Biochemist: The target is a bacterial glutaredoxin.

Target sequence: MSARVLMYCTGSCPYCHAADRLLALKGVTDIERVRVDLEPARRAEMRQKSGRSSVPQIWIGDRHIGGSDDLHDLEDSGQLDPLLAKAP

Starting minibinder: GPPPNADGISDADYVRMIVRRFFSRQRRRGLAAETPELRRRVEAVARRVLRIEINRHYYHLSRRVFAEMDAQ

Structure prediction before any mutation:
């Protein structure tokens, strides 16, 4: 059982893999992945929701986290576990 | 040839990602700017850590590199 996580990604993106690995380390196994390389219209959706044009883009619950570096920064500051515990 | 990456991230990608994050971290800490010499030192440490670390996980590898650089 894991927090609700949404990630816009591509199949070959190393930062996407790094984000996946950190979420797995935290016990998050149910990640909704939106492959913008397979569904190009979903890239425009990502830009509208995040204000960003690069993958990955990650939400935990309703909160936009940002990309791989943002996710790792939360872990480094001890903030990631509380966010994952609060996400319905 | 070298063994396949267990996590799907190539050694070159690991080095590039770790180096980029190191200098982002240095800037946030108000420390010395990137120079070619410092970049080469971080790359060398990253390559060494990749060769000896059994757990090829980006989070653990990057933290190992940062700790070694901080000790210098």

Structural biologist: All structures and binding effects here are computed, not measured, and may be mistaken.

Biochemist: What does R63Y do to the binder?

Structural biologist: Arg63, in the binder's third helix, forms a salt bridge with target Asp76. With tyrosine, predicted binding is far weaker, and no reliable bound structure emerges. Losing a positive charge beside an acid may contribute, as may the bulky ring.

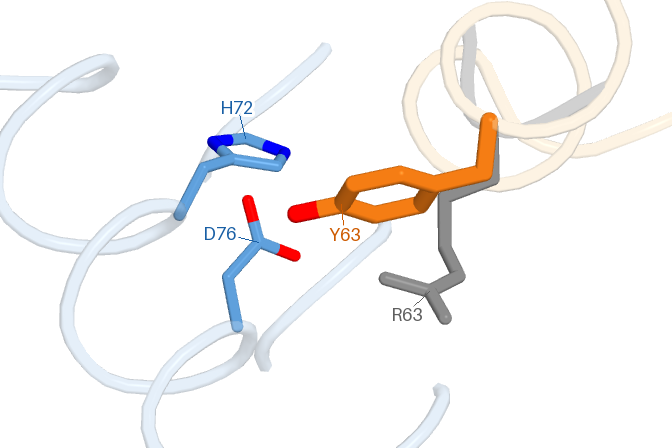
R63Y laid onto the earlier pose near target His72 and Asp76, with the old side chain gray, the new one orange and target residues blue. Here and below, any dashes link polar atoms that lie close in one sampled model; the discussion ignores those that don't recur across predictions.

Biochemist: How about M17L?

Structural biologist: Met17, in the binder's first helix, rests against target Pro14 and Tyr15. The mutant is a much poorer predicted binder, with no trustworthy placement on the target. Leucine is also hydrophobic, but its branched shape probably fits these rings less well than flexible methionine.

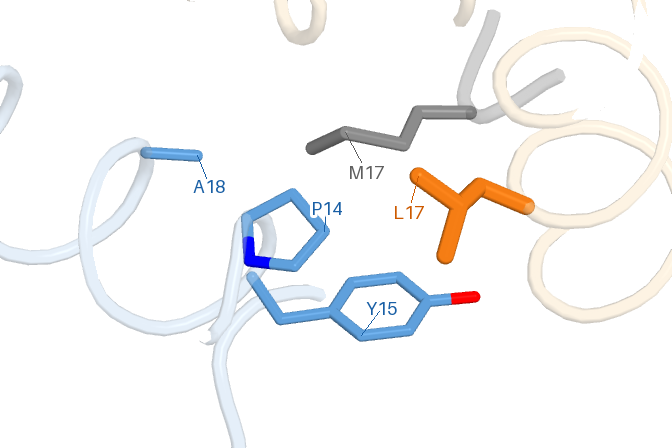
M17L beside target Pro14, Tyr15 and Ala18.

Biochemist: What happens with R20Y+H57D?

Structural biologist: The binder's first-helix Arg20 lies against target Tyr15, hydrogen bonds to it and pairs with Asp69. Binder His57, in a loop, touches target Arg21 and hydrogen bonds to its backbone. Predicted binding is far weaker, and the pose is uncertain. Either edit could be responsible, and both make the binder more negative against a partly acidic site.

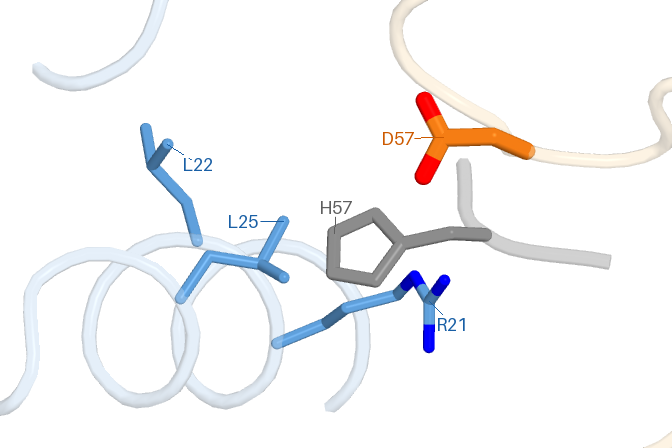
H57D with target Arg21, Leu22 and Leu25.

Biochemist: And R20Y alone?

Structural biologist: This changes only the partner of target Tyr15 and Asp69. Predicted binding is again far weaker, without a dependable pose, plausibly because tyrosine cannot replace the salt bridge. R20Y is damaging by itself, so the effect of H57D stays unknown.

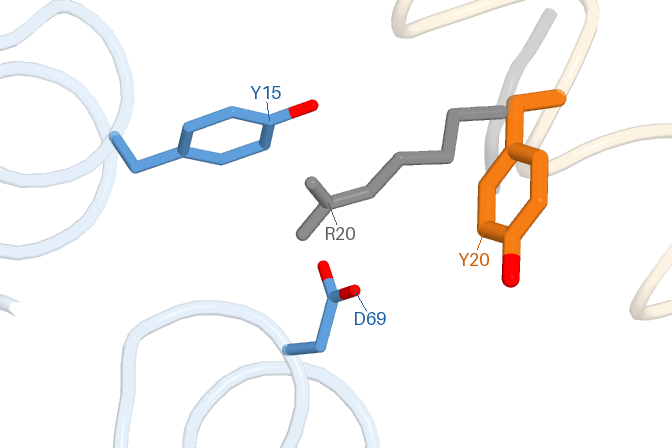
R20Y next to target Tyr15 and Asp69.

Biochemist: What about S24R?

Structural biologist: Ser24, in the binder's first helix, has no consistent contact with the target. Arginine makes a better predicted binder. It lies against target Asp69 and forms salt bridges with Asp69, Asp70 and Asp73, so a long, positive side chain seems to exploit an acidic patch beyond serine's reach. This becomes the best design so far.

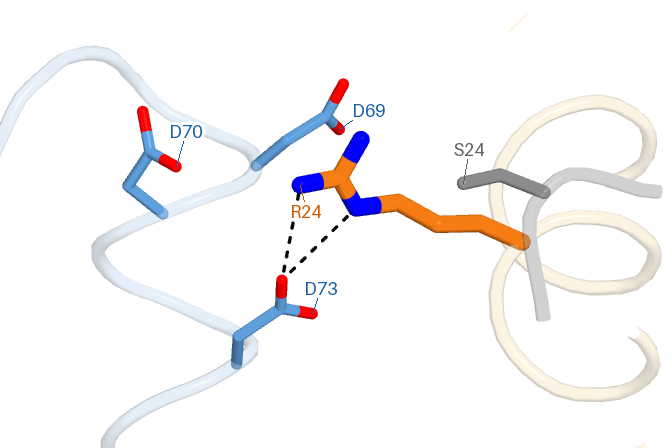
S24R with target Asp69, Asp70 and Asp73.

Biochemist: On that background, what does H57N do?

Structural biologist: Binder His57 rests on target Arg21 here. Predicted binding is weaker. Asparagine only grazes target Arg21 and Leu25, although binder Arg24 gains contact with target Asp73. The small amide probably offers less packing surface than the ring, and histidine stays.

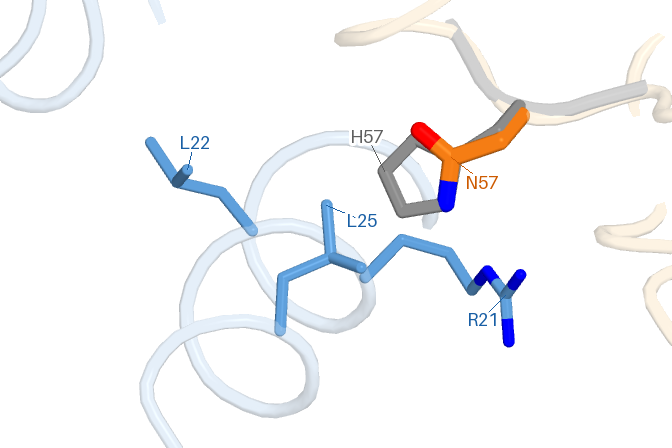
H57N near target Arg21, Leu22 and Leu25.

Biochemist: How does R28Y fare?

Structural biologist: Arg28, in the binder's first helix, touches target Asp73 and forms salt bridges with it and Asp76. This mutant is a far poorer predicted binder and cannot be placed with confidence. Lost charge pairing is one possibility, and trouble accommodating tyrosine is another.

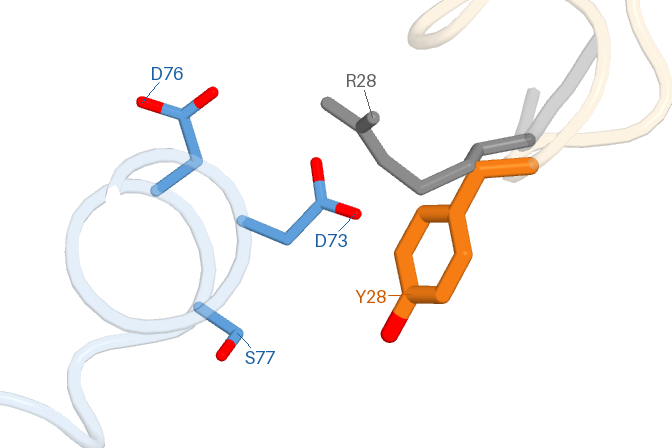
R28Y beside target Asp73, Asp76 and Ser77.

Biochemist: And R28F?

Structural biologist: It removes the same bridges to target Asp73 and Asp76, yet predicted binding is about unchanged. Phenylalanine merely brushes Asp73. Charge loss alone therefore cannot explain the tyrosine result; the hydroxyl may matter, but the contacts do not show how. The binder keeps Arg28.

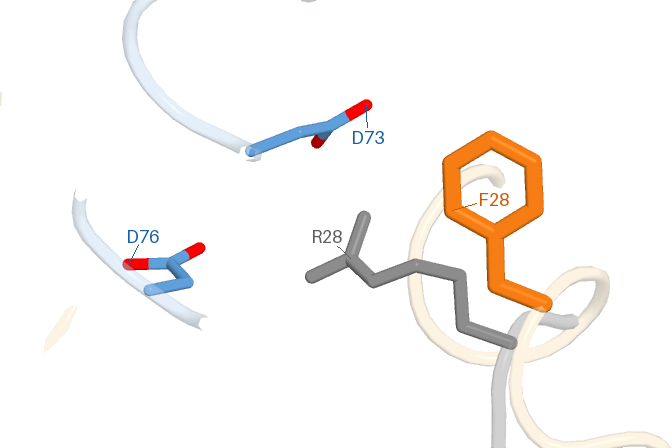
R28F beside target Asp73 and Asp76.

Biochemist: What comes of R24I?

Structural biologist: Binder Arg24 pairs with target Asp69, Asp70 and Asp73. With isoleucine, predicted binding is much weaker and no convincing complex appears. A branched, greasy side chain is probably a poor neighbor for these carboxylates, having no charge or hydrogen bond to offer them.

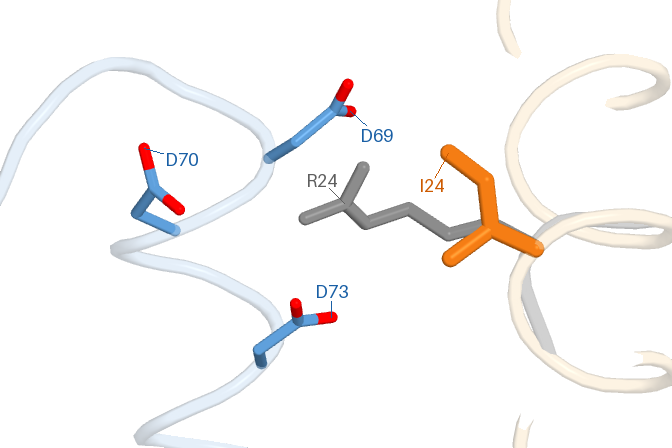
R24I laid onto the earlier pose, with target Asp69, Asp70 and Asp73.

Biochemist: What about D7P+I9M, in the binder's opening loop?

Structural biologist: Binder Asp7 pairs with target Arg21 and touches His17, to which its backbone also hydrogen bonds. Binder Ile9 sits against target Pro14 and His17. The mutant is about as good a predicted binder, and is not carried forward. Its Pro7 meets target Ser12 instead, while its Met9 keeps isoleucine's partners. The aspartate's interactions appear dispensable, at least in this combination.

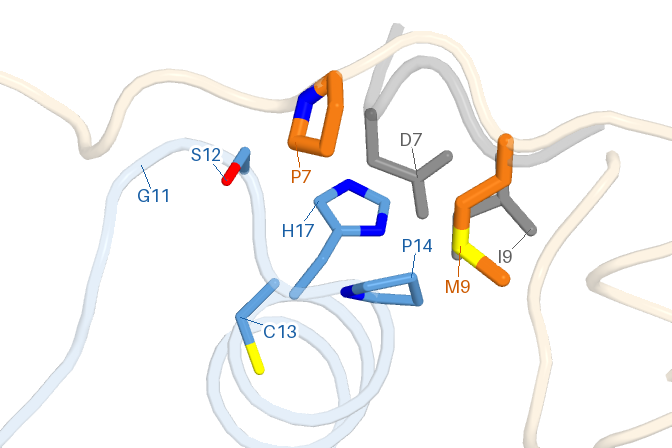
D7P+I9M with the old binder laid onto the new pose, near target Ser12, Pro14 and His17.

Biochemist: What does R24Y+R28E give?

Structural biologist: Between them, these binder arginines engage target Asp69, Asp70, Asp73 and Asp76. Predicted binding is far weaker, with no reliable pose. Removing positive charge and adding a glutamate probably creates repulsion from the acidic patch, though the edits' shares cannot be separated.

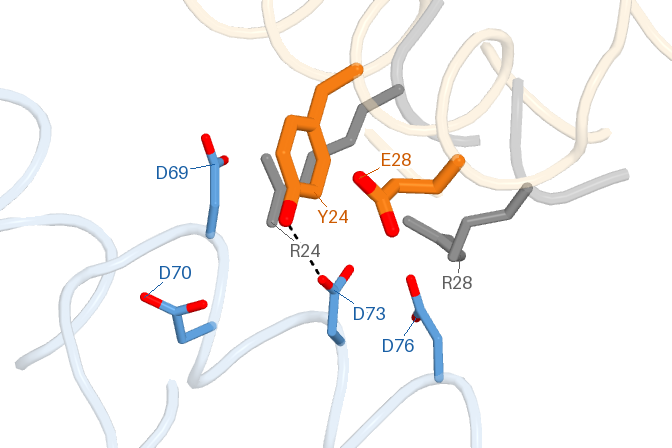
R24Y+R28E with target Asp69, Asp70, Asp73 and Asp76.

Biochemist: And D7G?

Structural biologist: This replaces the binder aspartate that contacts target His17 and Arg21. Predicted binding is stronger. Glycine has no lasting target contact, so its own interactions do not explain the gain; perhaps its flexibility lets the loop settle more favorably. D7G joins S24R in the best design so far.

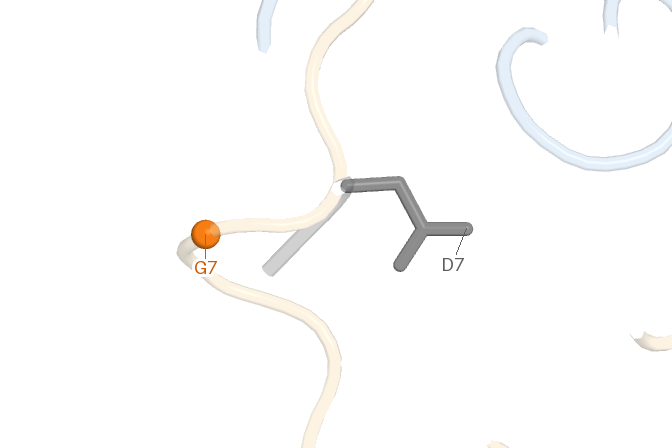
D7G with the old binder laid onto the new pose and no target residue close enough to draw.

Biochemist: What is the effect of M17V?

Structural biologist: Binder Met17 still lies on target Pro14 and Tyr15. Valine gives a far poorer predicted binder. It touches the same residues, so the list of partners does not explain the drop. Together with leucine, it suggests that methionine's reach and unbranched shape matter beyond simple hydrophobicity.

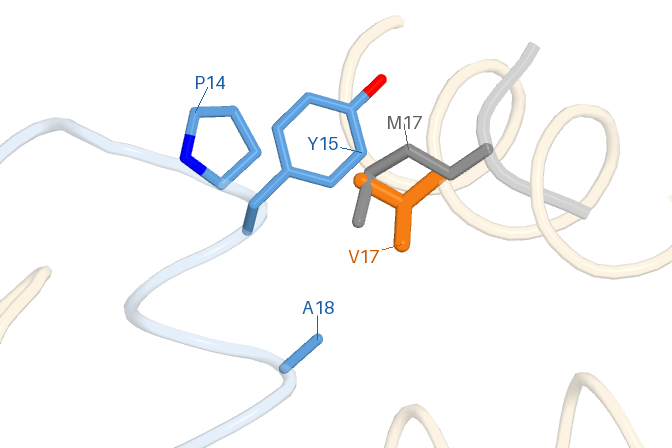
M17V beside target Pro14, Tyr15 and Ala18.

Biochemist: How about Y58F+R63K, in the binder's third helix?

Structural biologist: Binder Tyr58 rests against target Ala18 and His72, while binder Arg63 has no persistent contact at this stage. The mutant is a better predicted binder. Its Phe58 keeps the same partners, and its Lys63 forms a salt bridge with target Asp76. Binder Arg21 also gains a salt bridge to target Asp69, and its hydrogen bond moves from the backbone of target His72 to that of Asp69. A less polar ring or improved charge pairing could be helping, but neither edit is isolated. Both enter the best design so far.

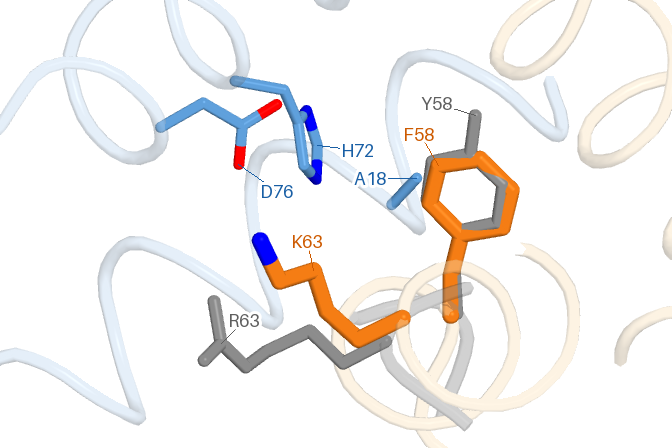
Y58F+R63K with target Ala18, His72 and Asp76.

Biochemist: What happens with P4N+R24S?

Structural biologist: Pro4, in the binder's opening loop, nestles against target Met7, Cys16 and Asp20, and binder Arg24 bridges to target Asp69, Asp70 and Asp73. Predicted binding is much weaker, and the placement is uncertain. Returning to serine presumably gives up the earlier gain, and losing proline's rigidity and packing may add to that.

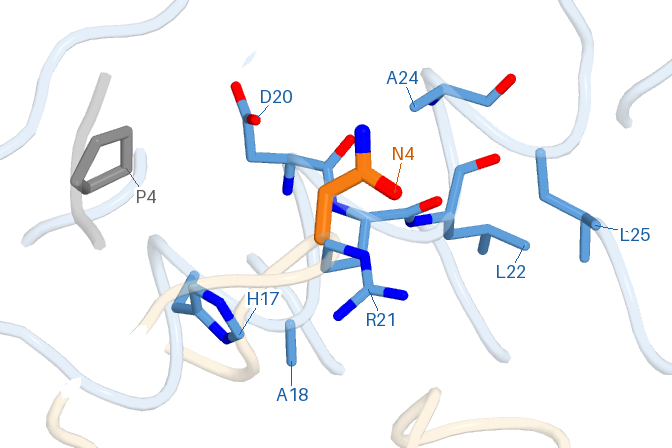
P4N laid onto the earlier pose, with target residues including His17, Asp20 and Arg21.

Biochemist: And R20M?

Structural biologist: Binder Arg20 lies along target Tyr15 and pairs with Asp69. Methionine makes a much poorer predicted binder and only skims Tyr15. Like tyrosine, it is uncharged, which suggests that this position needs arginine's charged tip as well as its length.

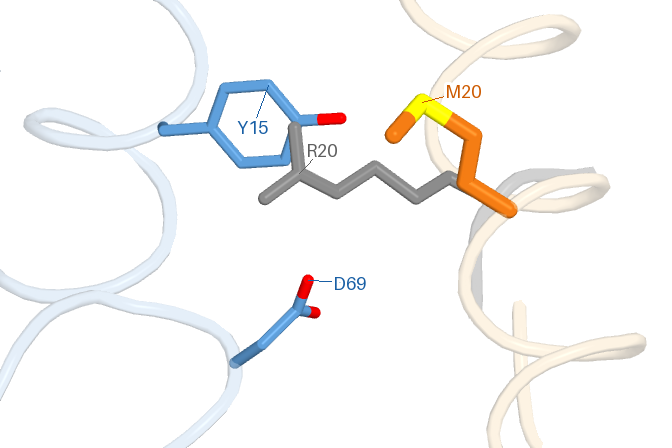
R20M next to target Tyr15 and Asp69.

Biochemist: What does I9W+R21N do?

Structural biologist: Binder Ile9 touches target Pro14 and His17. The binder's first-helix Arg21 leans on target His72, pairs with Asp69, Asp73 and Asp76, and hydrogen bonds to the Asp69 backbone. Predicted binding is far weaker, with no credible pose. Short, neutral asparagine probably cannot maintain that network, and tryptophan may crowd the loop, but either could dominate.

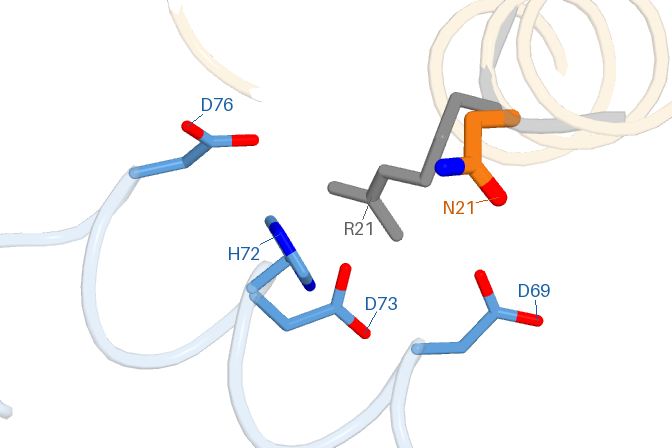
R21N laid onto the earlier pose, with target Asp69, His72, Asp73 and Asp76.

Biochemist: Which design is best overall?

Structural biologist: The one carrying D7G+S24R+Y58F+R63K. It is a far better predicted binder than the starting design, and its interface is modelled with confidence.

Final sequence: GPPPNAGGISDADYVRMIVRRFFRRQRRRGLAAETPELRRRVEAVARRVLRIEINRHFYHLSKRVFAEMDAQ

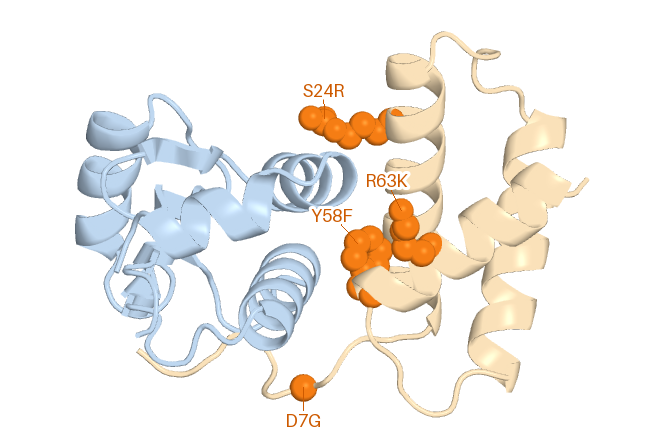
The whole final complex, with the target pale blue, the binder pale orange and side chains that differ from the start as orange spheres.

Biochemist: So what does this target want from a binder?

Structural biologist: The predictions favor long, positive side chains facing target Asp69, Asp70, Asp73 and Asp76. Binder Arg20, Arg21 and Arg24 supply them from the first helix, with Lys63 reaching in from the third. Single edits support arginine most clearly at positions 20 and 24, whereas position 28 tolerates phenylalanine too.

Beside that charged patch, they favor well-fitted packing: binder Met17 on target Pro14 and Tyr15, binder His57 on target Arg21 and Leu25, and an aromatic ring at binder position 58 on target Ala18 and His72. Binder Tyr59 also covers target Leu22 and Leu25, though no edit tests it. In the binder's opening loop, glycine is favored at position 7, while Pro4 and Ile9 provide nonpolar contacts.

The predictions argue against leucine or valine at binder position 17, tyrosine or methionine at 20, isoleucine at 24, asparagine at 57, and tyrosine at 28 or 63. Acidic side chains facing the target's aspartate patch are probably best avoided as well, although that evidence comes only from a combined edit.